Interviewer: A tryptophan sits on one strand of our site, with tyrosines nearby. The target is a BAH domain-containing protein from Streptophytina: MLYACGGVAVGDCVLMRPAESEKPPYVARVEKIEADHRNNVRVRVRWYYRPEESIGGRRQFHGAKELFLSDHYDVQSAHTIEGKCTVHSFKNYTKLENVGAEDYFCRFEYKAATGGFTPDRVAVYCKCEMPYNPDDLMVQCEGCKDWQVISAVLSCSAPLCCYSDDYKPLATLV

The starting binder is a nanobody, numbered sequentially rather than by an antibody scheme: QVQLVESGGGLVQPGRSLRLSCAASGYTVSDYEVAWYRQAPGKQRELVASINSRGLTYYADSVKGRFTISRDNGKNTVYLQMNSLKPEDTAVYYCNVDFDEYWGQGTQVTVSS

Here is the predicted structure of the unmutated complex.
Amino acid sequence: MLYACGGVAVGDCVLMRPAESEKPPYVARVEKIEADHRNNVRVRVRWYYRPEESIGGRRQFHGAKELFLSDHYDVQSAHTIEGKCTVHSFKNYTKLENVGAEDYFCRFEYKAATGGFTPDRVAVYCKCEMPYNPDDLMVQCEGCKDWQVISAVLSCSAPLCCYSDDYKPLATLV
Amino acid sequence: QVQLVESGGGLVQPGRSLRLSCAASGYTVSDYEVAWYRQAPGKQRELVASINSRGLTYYADSVKGRFTISRDNGKNTVYLQMNSLKPEDTAVYYCNVDFDEYWGQGTQVTVSS
């Protein structure tokens, strides 16, 4: 099919810009491609949400390129697709040598109606007991092998304090 | 049960305007993509405009700049504002939800002098 060969395919992540917005484009995963009898191509999508688009808003541990895979589905004309992007797993994102303009990552699924997350618990690090923000520069403590944010290490007068890997409910983080 | 009722069609002179309405019951218009289609005599049905649940819109090239799709969530209604109407816009206009196969009766728009 022409779209599969030269364009968008099922499973691709795409950028869609609101017509009157200075906001960054919406991000969606293409779940299905459909054509009408006039060959107008429409896509069924599953929306990604930027943290600031979510009920709980952007939190300190959210990366600049972080997205949530929502349970919000929709339909849109393929004509309005601005371009493709890549939504990496969190693990693969942290391994990128260079983060491009079209690179994003996802580690949470998001319930659009309620604001809930899956998983609803997350590993925390550092003496601050916050999830890893991949935009932060981190070092591994030689003693406990836990990871610390460099800014916390440089500003802390105490010896490197080692947190073990631990998990906290997202609802309890400040 | 989902129901869609189109209204607002009529006979108008070229260059005039009409506003079509698609009133919905049994579902919330803001949760779904809603599209306007039209079918002229002897022609296949064509997509005219759509608005999705996040407010993204689409317009066919033949109507871009003249037609505007909008949504009033308080009235659970989607509108098609059709400005600068041309004889080529003459058709039965249908609204459709979520790319469904079912079509209502539609509303006739006739543009002629």

How do they meet?

Designer: That tryptophan is the target's W47, and the binder's CDR2 lies against it and the neighbouring strands. Every structure and binding effect here is a computer prediction, not a measurement. Each mutant is compared with the template, the best design so far.

Interviewer: Give a verdict on E to F at position 33 with S to T at position 53: tighter, looser, or the same?

Designer: Tighter, as predicted, so this becomes the template. In CDR1, F33 gives up the glutamate's salt bridge with the target's R42 and rests against V75 and Q76. In CDR2, T53 keeps serine's hydrogen bonds to the target's H72 and D74, and adds packing against D74. Either edit could be responsible.

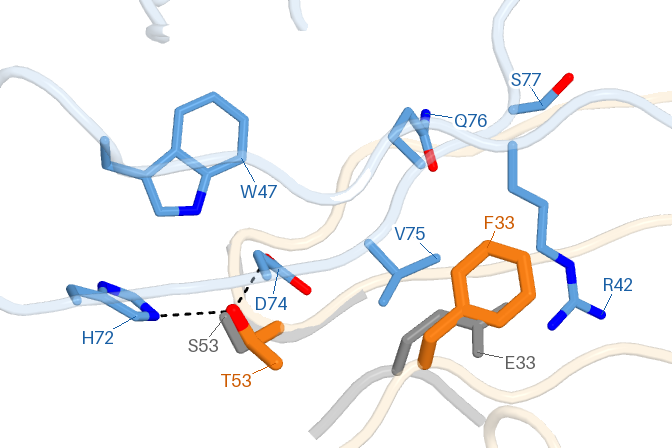
E to F at 33 and S to T at 53 near the target's R42, H72, D74 and V75, with old side chains gray, new ones orange and target residues blue. Here and below, any dashes link polar atoms that lie close in one sampled model; some don't hold up in repeat predictions, and the text doesn't count them.

Interviewer: Describe the consequence of T to L at position 53.

Designer: Decline, and a steep one in the prediction, with no reliable pose. Leucine is bulkier and has no hydroxyl, so it probably cannot replace threonine's hydrogen bonding to the target's H72 and D74.

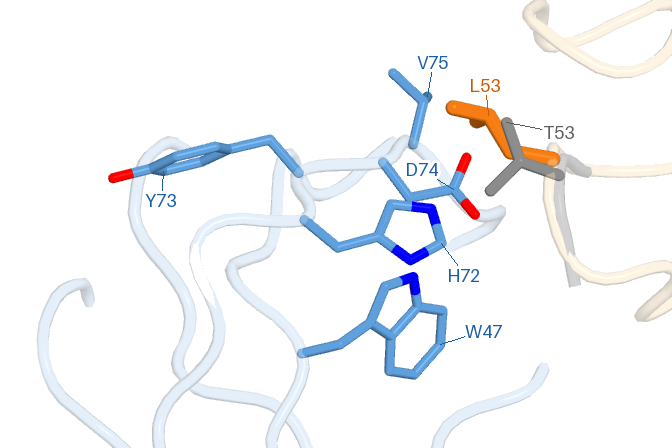
T to L at 53, laid onto the template's pose by the target's H72 and D74.

Interviewer: With N to L at position 52, would you call the binder stronger or weaker?

Designer: Much weaker, by prediction, and its placement is uncertain. N52 in CDR2 lies against the target's D74 and hydrogen-bonds to the backbone of V75. Leucine is similar in size but lacks the amide, which suggests that polarity matters here.

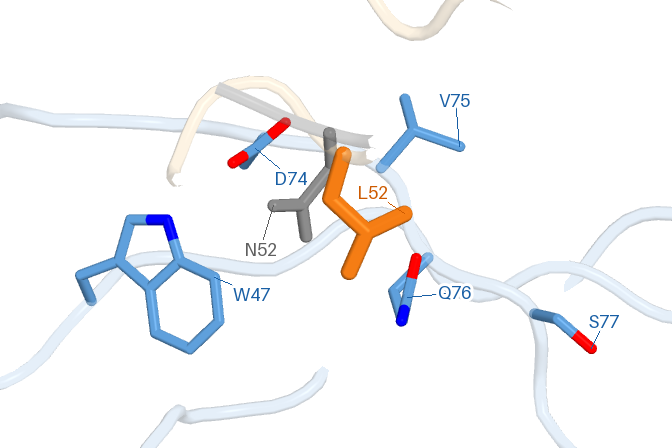
N to L at 52, laid onto the template's pose by the target's D74 and V75.

Interviewer: How does N to F at position 52, with R to W at position 54, compare with the template?

Designer: Its predicted affinity falls far short, and no convincing pose emerges. Phenylalanine again removes the amide. R54, also in CDR2, lies along the target's Y26, W47, Y49 and H72, bonds to the Y48 backbone and forms a salt bridge with E53. Tryptophan cannot supply that charge, though either edit might do the damage.

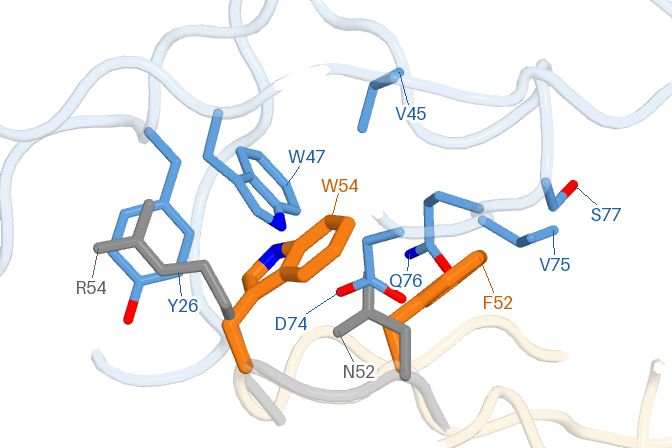
N to F at 52 and R to W at 54, laid onto the template's pose by the target's Y26, W47 and D74.

Interviewer: Would F to Y at position 33, with R to H at position 54, tighten or loosen the grip?

Designer: Loosen it, the model says. Y33 touches the target's V75 and Q76 just as phenylalanine does. The shorter H54 keeps Y26 and W47 but loses Y49, H72, the Y48 backbone bond and the E53 salt bridge. That makes histidine the likelier cause.

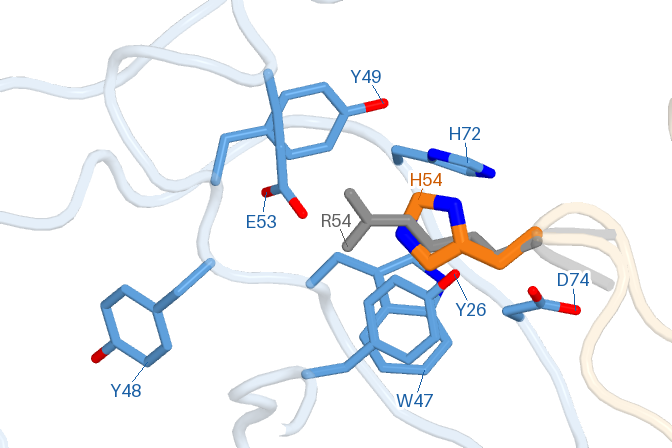
R to H at 54, with the target's Y26, W47, Y49 and E53.

Interviewer: What verdict would you give D to R at position 98 with F to Y at position 99?

Designer: Very unfavourable; predicted binding drops sharply. In this template's CDR3, D98 has no stable contact, while F99 leans on the target's D36, R42 and R44. The mutant docks differently, with both new residues against the target's I55, and Y99 also against G56. Repulsion between R98 and the target's arginines may contribute.

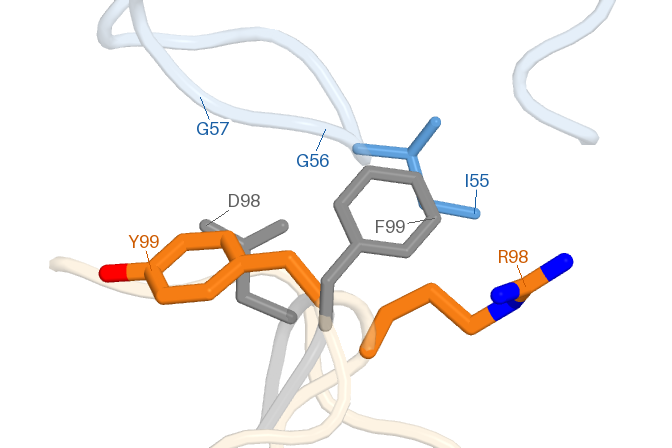
D to R at 98 and F to Y at 99, with the old binder laid onto the new pose by the target's I55 and G56.

Interviewer: F to L at position 33 with D to T at position 98: tighter, looser, or the same?

Designer: Far looser in the prediction, without a trustworthy pose. Leucine removes the ring lying on the target's V75 and Q76, and threonine removes a negative charge near its arginines. Since D98 has no steady partner here, the contacts explain little about its share.

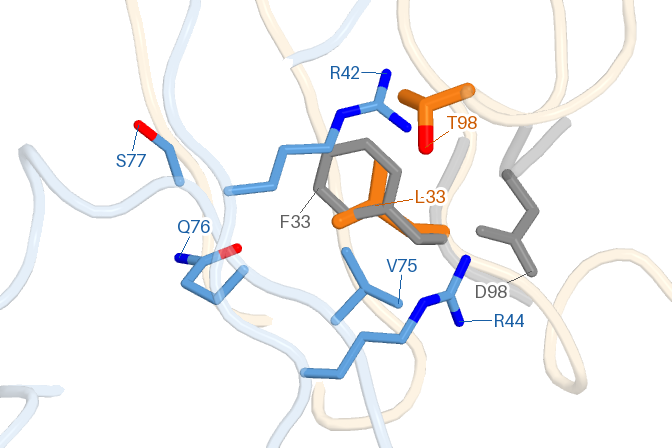
F to L at 33 and D to T at 98, laid onto the template's pose by the target's R42, R44, V75 and Q76.

Interviewer: What follows from F to Y at position 33 with L to I at position 56?

Designer: Improvement, as computed, and both edits enter the template. Y33 stays on the target's V75 and Q76. In CDR2, L56 touches the target's M16, P18, Y26 and W47; I56 keeps the aromatic pair, trades the others for Q76 and T80, and makes a backbone hydrogen bond to Q76. Elsewhere, the binder's S50 bonds to Q76 and its D98 pairs with R42, although R54 loses its bond to Y48. Isoleucine's branching may seat the loop better, but the edits share the credit.

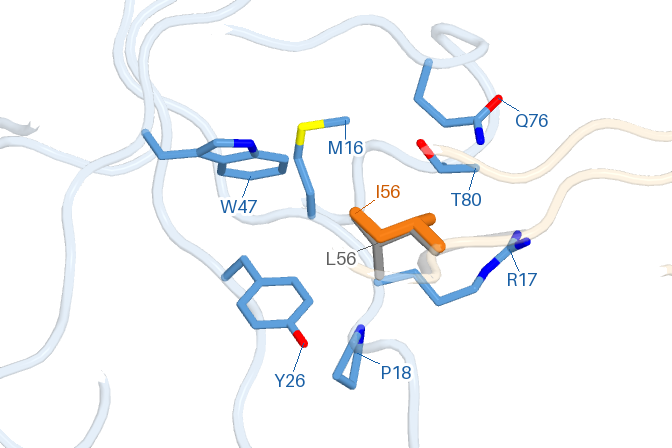
L to I at 56, with the target's M16, P18, Y26, W47, Q76 and T80.

Interviewer: Does G to I at position 55 make a stronger or weaker binder?

Designer: Stronger, by prediction, so I55 joins the template. The CDR2 glycine only grazes the target's A19, whereas I55 forms a backbone-to-backbone hydrogen bond with it. The binder's T57 loses a bond to R17, but R54 regains the Y48 backbone and I56 reaches M16. Since the new bond uses no side chain, isoleucine probably helps by restricting the loop's shape.

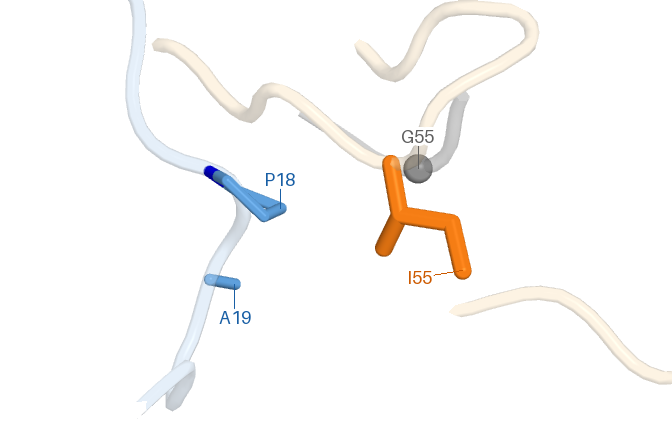
G to I at 55, with the target's P18 and A19.

Interviewer: How does Y to D at position 33, with I to D at position 55, compare?

Designer: It falls far below the template in predicted affinity, with no settled pose. The ring on the target's V75 and Q76 is gone, as is the isoleucine beside A19. Charged groups are costly to shield from water, which could hurt at either spot.

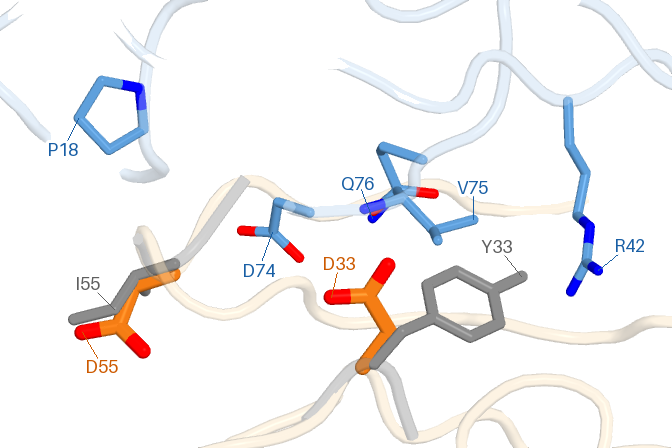
Y to D at 33 and I to D at 55, laid onto the template's pose by the target's P18, V75 and Q76.

Interviewer: Would Y to I at position 58 tighten or loosen the grip?

Designer: Loosen it greatly, in the model. Y58 in CDR2 spans the target's S77, H79 and T80. Isoleucine misses H79, and the bond between the binder's I55 and the target's A19 also disappears. The ring's reach seems to help hold the loop in place.

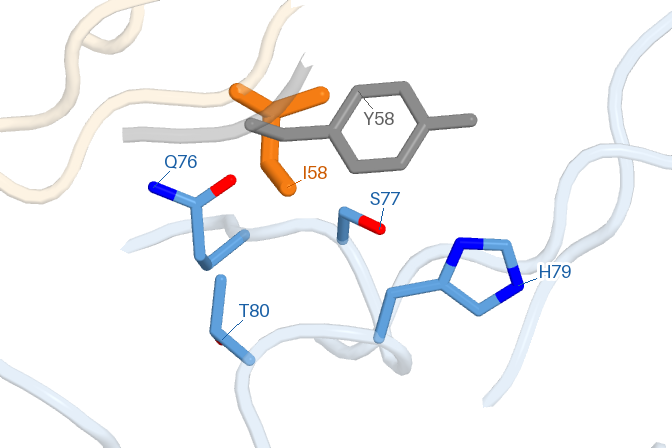
Y to I at 58, with the target's S77, H79 and T80.

Interviewer: What is your verdict on N to W at position 52 with R to P at position 54?

Designer: Strongly unfavourable for predicted binding, and no dependable pose forms. Tryptophan replaces a small amide bonded to the target's D74 and V75 with a bulky ring. Proline removes arginine's reach and charge and constrains the backbone. Either could disrupt CDR2.

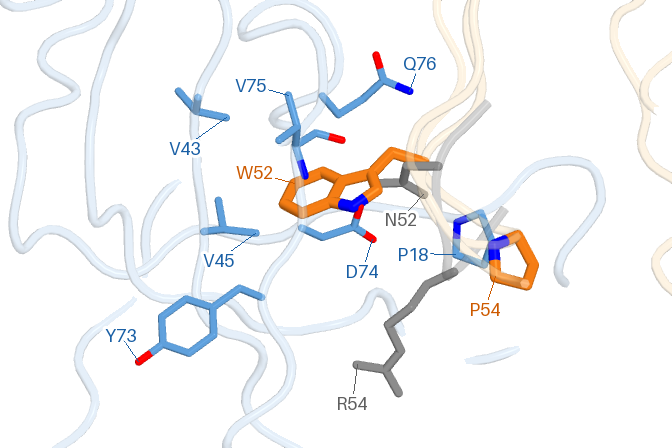
N to W at 52 and R to P at 54, laid onto the template's pose by the target's D74 and V75.

Interviewer: T to N at position 57 with D to E at position 98: tighter, looser, or the same?

Designer: Much looser, as computed, with the pose left unresolved. T57 in CDR2 rests on the target's A19, and D98 now forms salt bridges with R42 and R44. Glutamate keeps the charge but is longer; asparagine loses threonine's methyl group. The contacts do not explain so large a drop from such mild edits.

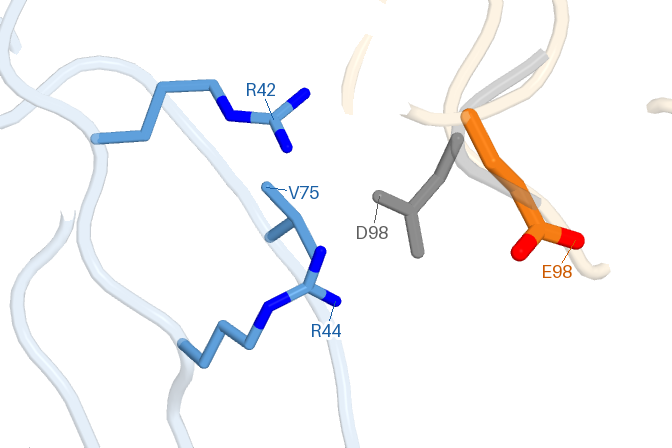
D to E at 98, laid onto the template's pose by the target's R42 and R44.

Interviewer: A verdict on T to G at position 53 with I to T at position 56?

Designer: Decline, predicted to be severe, with no credible pose. Glycine removes the hydroxyl facing the target's H72 and D74. Threonine keeps isoleucine's branching but puts a smaller, polar group against M16, Y26 and W47. Both plausibly cost something.

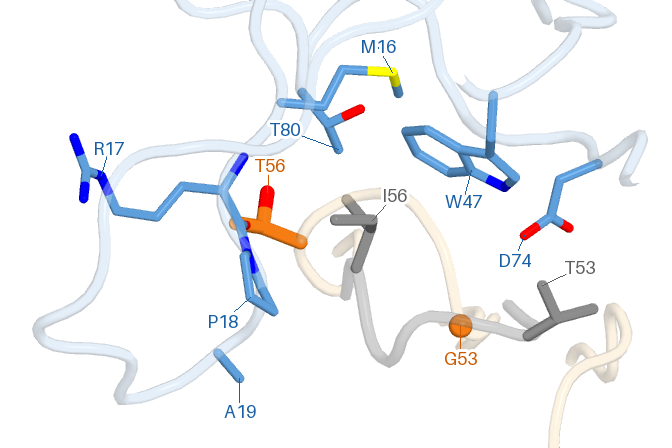
T to G at 53 and I to T at 56, laid onto the template's pose by the target's M16, W47 and D74.

Interviewer: Is the binder stronger or weaker with I to L at position 56?

Designer: Weaker, the prediction says. Leucine keeps the target's M16, R17, P18, Q76 and T80 but loses Y26 and W47, and the binder's I55 lets go of A19. With the edit isolated and the two residues equal in size, shape appears to be what favours isoleucine.

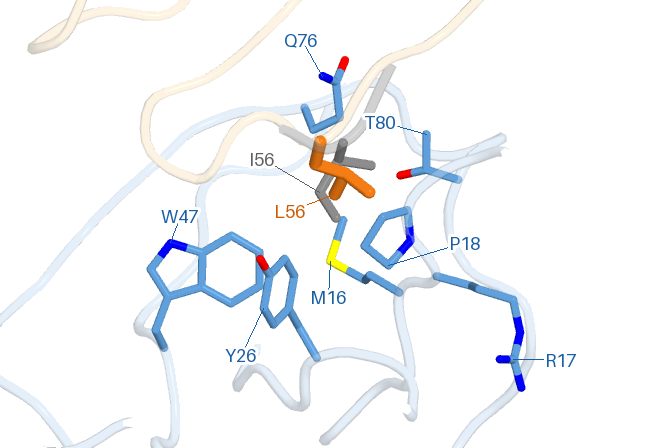
I to L at 56, with the target's M16, Y26, W47 and Q76.

Interviewer: How does Y to H at position 58, with D to S at position 98, compare?

Designer: It falls short of the template's predicted affinity. H58 still covers the target's S77, H79 and T80, but S98 loses the salt bridges to R42 and R44, and the binder's I56 slips off Y26. The missing charge is the likelier cause, though it is not isolated.

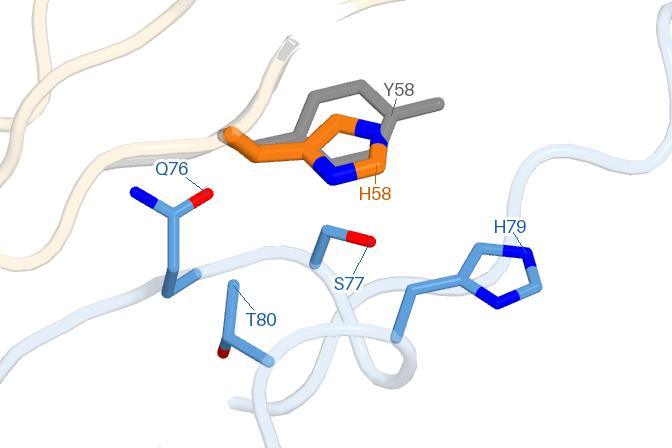
Y to H at 58, with the target's S77, H79 and T80.

Interviewer: Would R to W at position 54, alone, tighten or loosen the grip?

Designer: Loosen it markedly, as modelled. Tryptophan still lies against the target's Y26, W47, Y49 and H72, but loses the Y48 backbone bond and E53 salt bridge. The neighbouring binder residues also lose their hold on A19, M16 and R17. Packing alone apparently cannot replace arginine's charged tip.

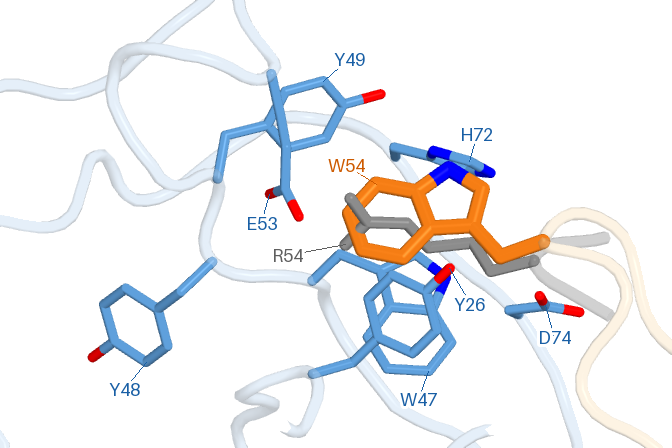
R to W at 54, with the target's Y26, W47, Y48 and E53.

Interviewer: Which design comes out best?

Designer: The template carrying Y33, T53, I55 and I56. It has a confidently modelled interface and is predicted to bind far better than the start: QVQLVESGGGLVQPGRSLRLSCAASGYTVSDYYVAWYRQAPGKQRELVASINTRIITYYADSVKGRFTISRDNGKNTVYLQMNSLKPEDTAVYYCNVDFDEYWGQGTQVTVSS

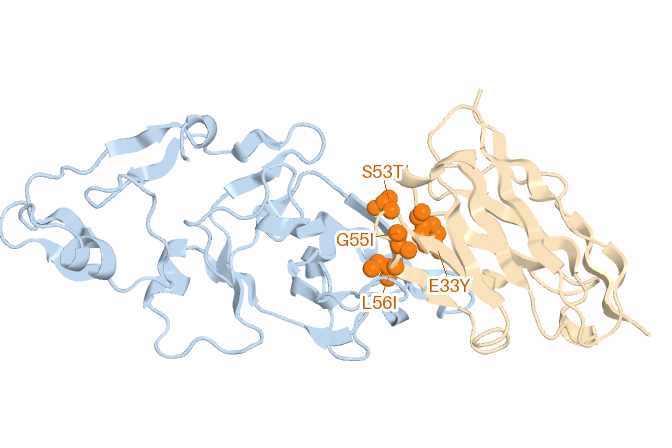
The final complex, with the target pale blue, the binder pale orange and side chains differing from the start as orange spheres.

Interviewer: So what does this target want from a binder?

Designer: The predictions favour an interface carried by CDR2. They prefer an amide at 52 and a small hydroxyl side chain at 53, bonding around the target's D74. Arginine at 54 crosses the aromatic patch to reach the target's E53. Isoleucine suits 55, beside A19, and 56, against Y26 and W47, while a ring at 58 reaches H79. Outside that loop, with less direct evidence, they favour an aromatic at 33 over V75 and Q76, and aspartate at 98 facing R42 and R44. They argue against large hydrophobic residues at 52 or 53, losing the charge at 54, and dropping the ring at 58.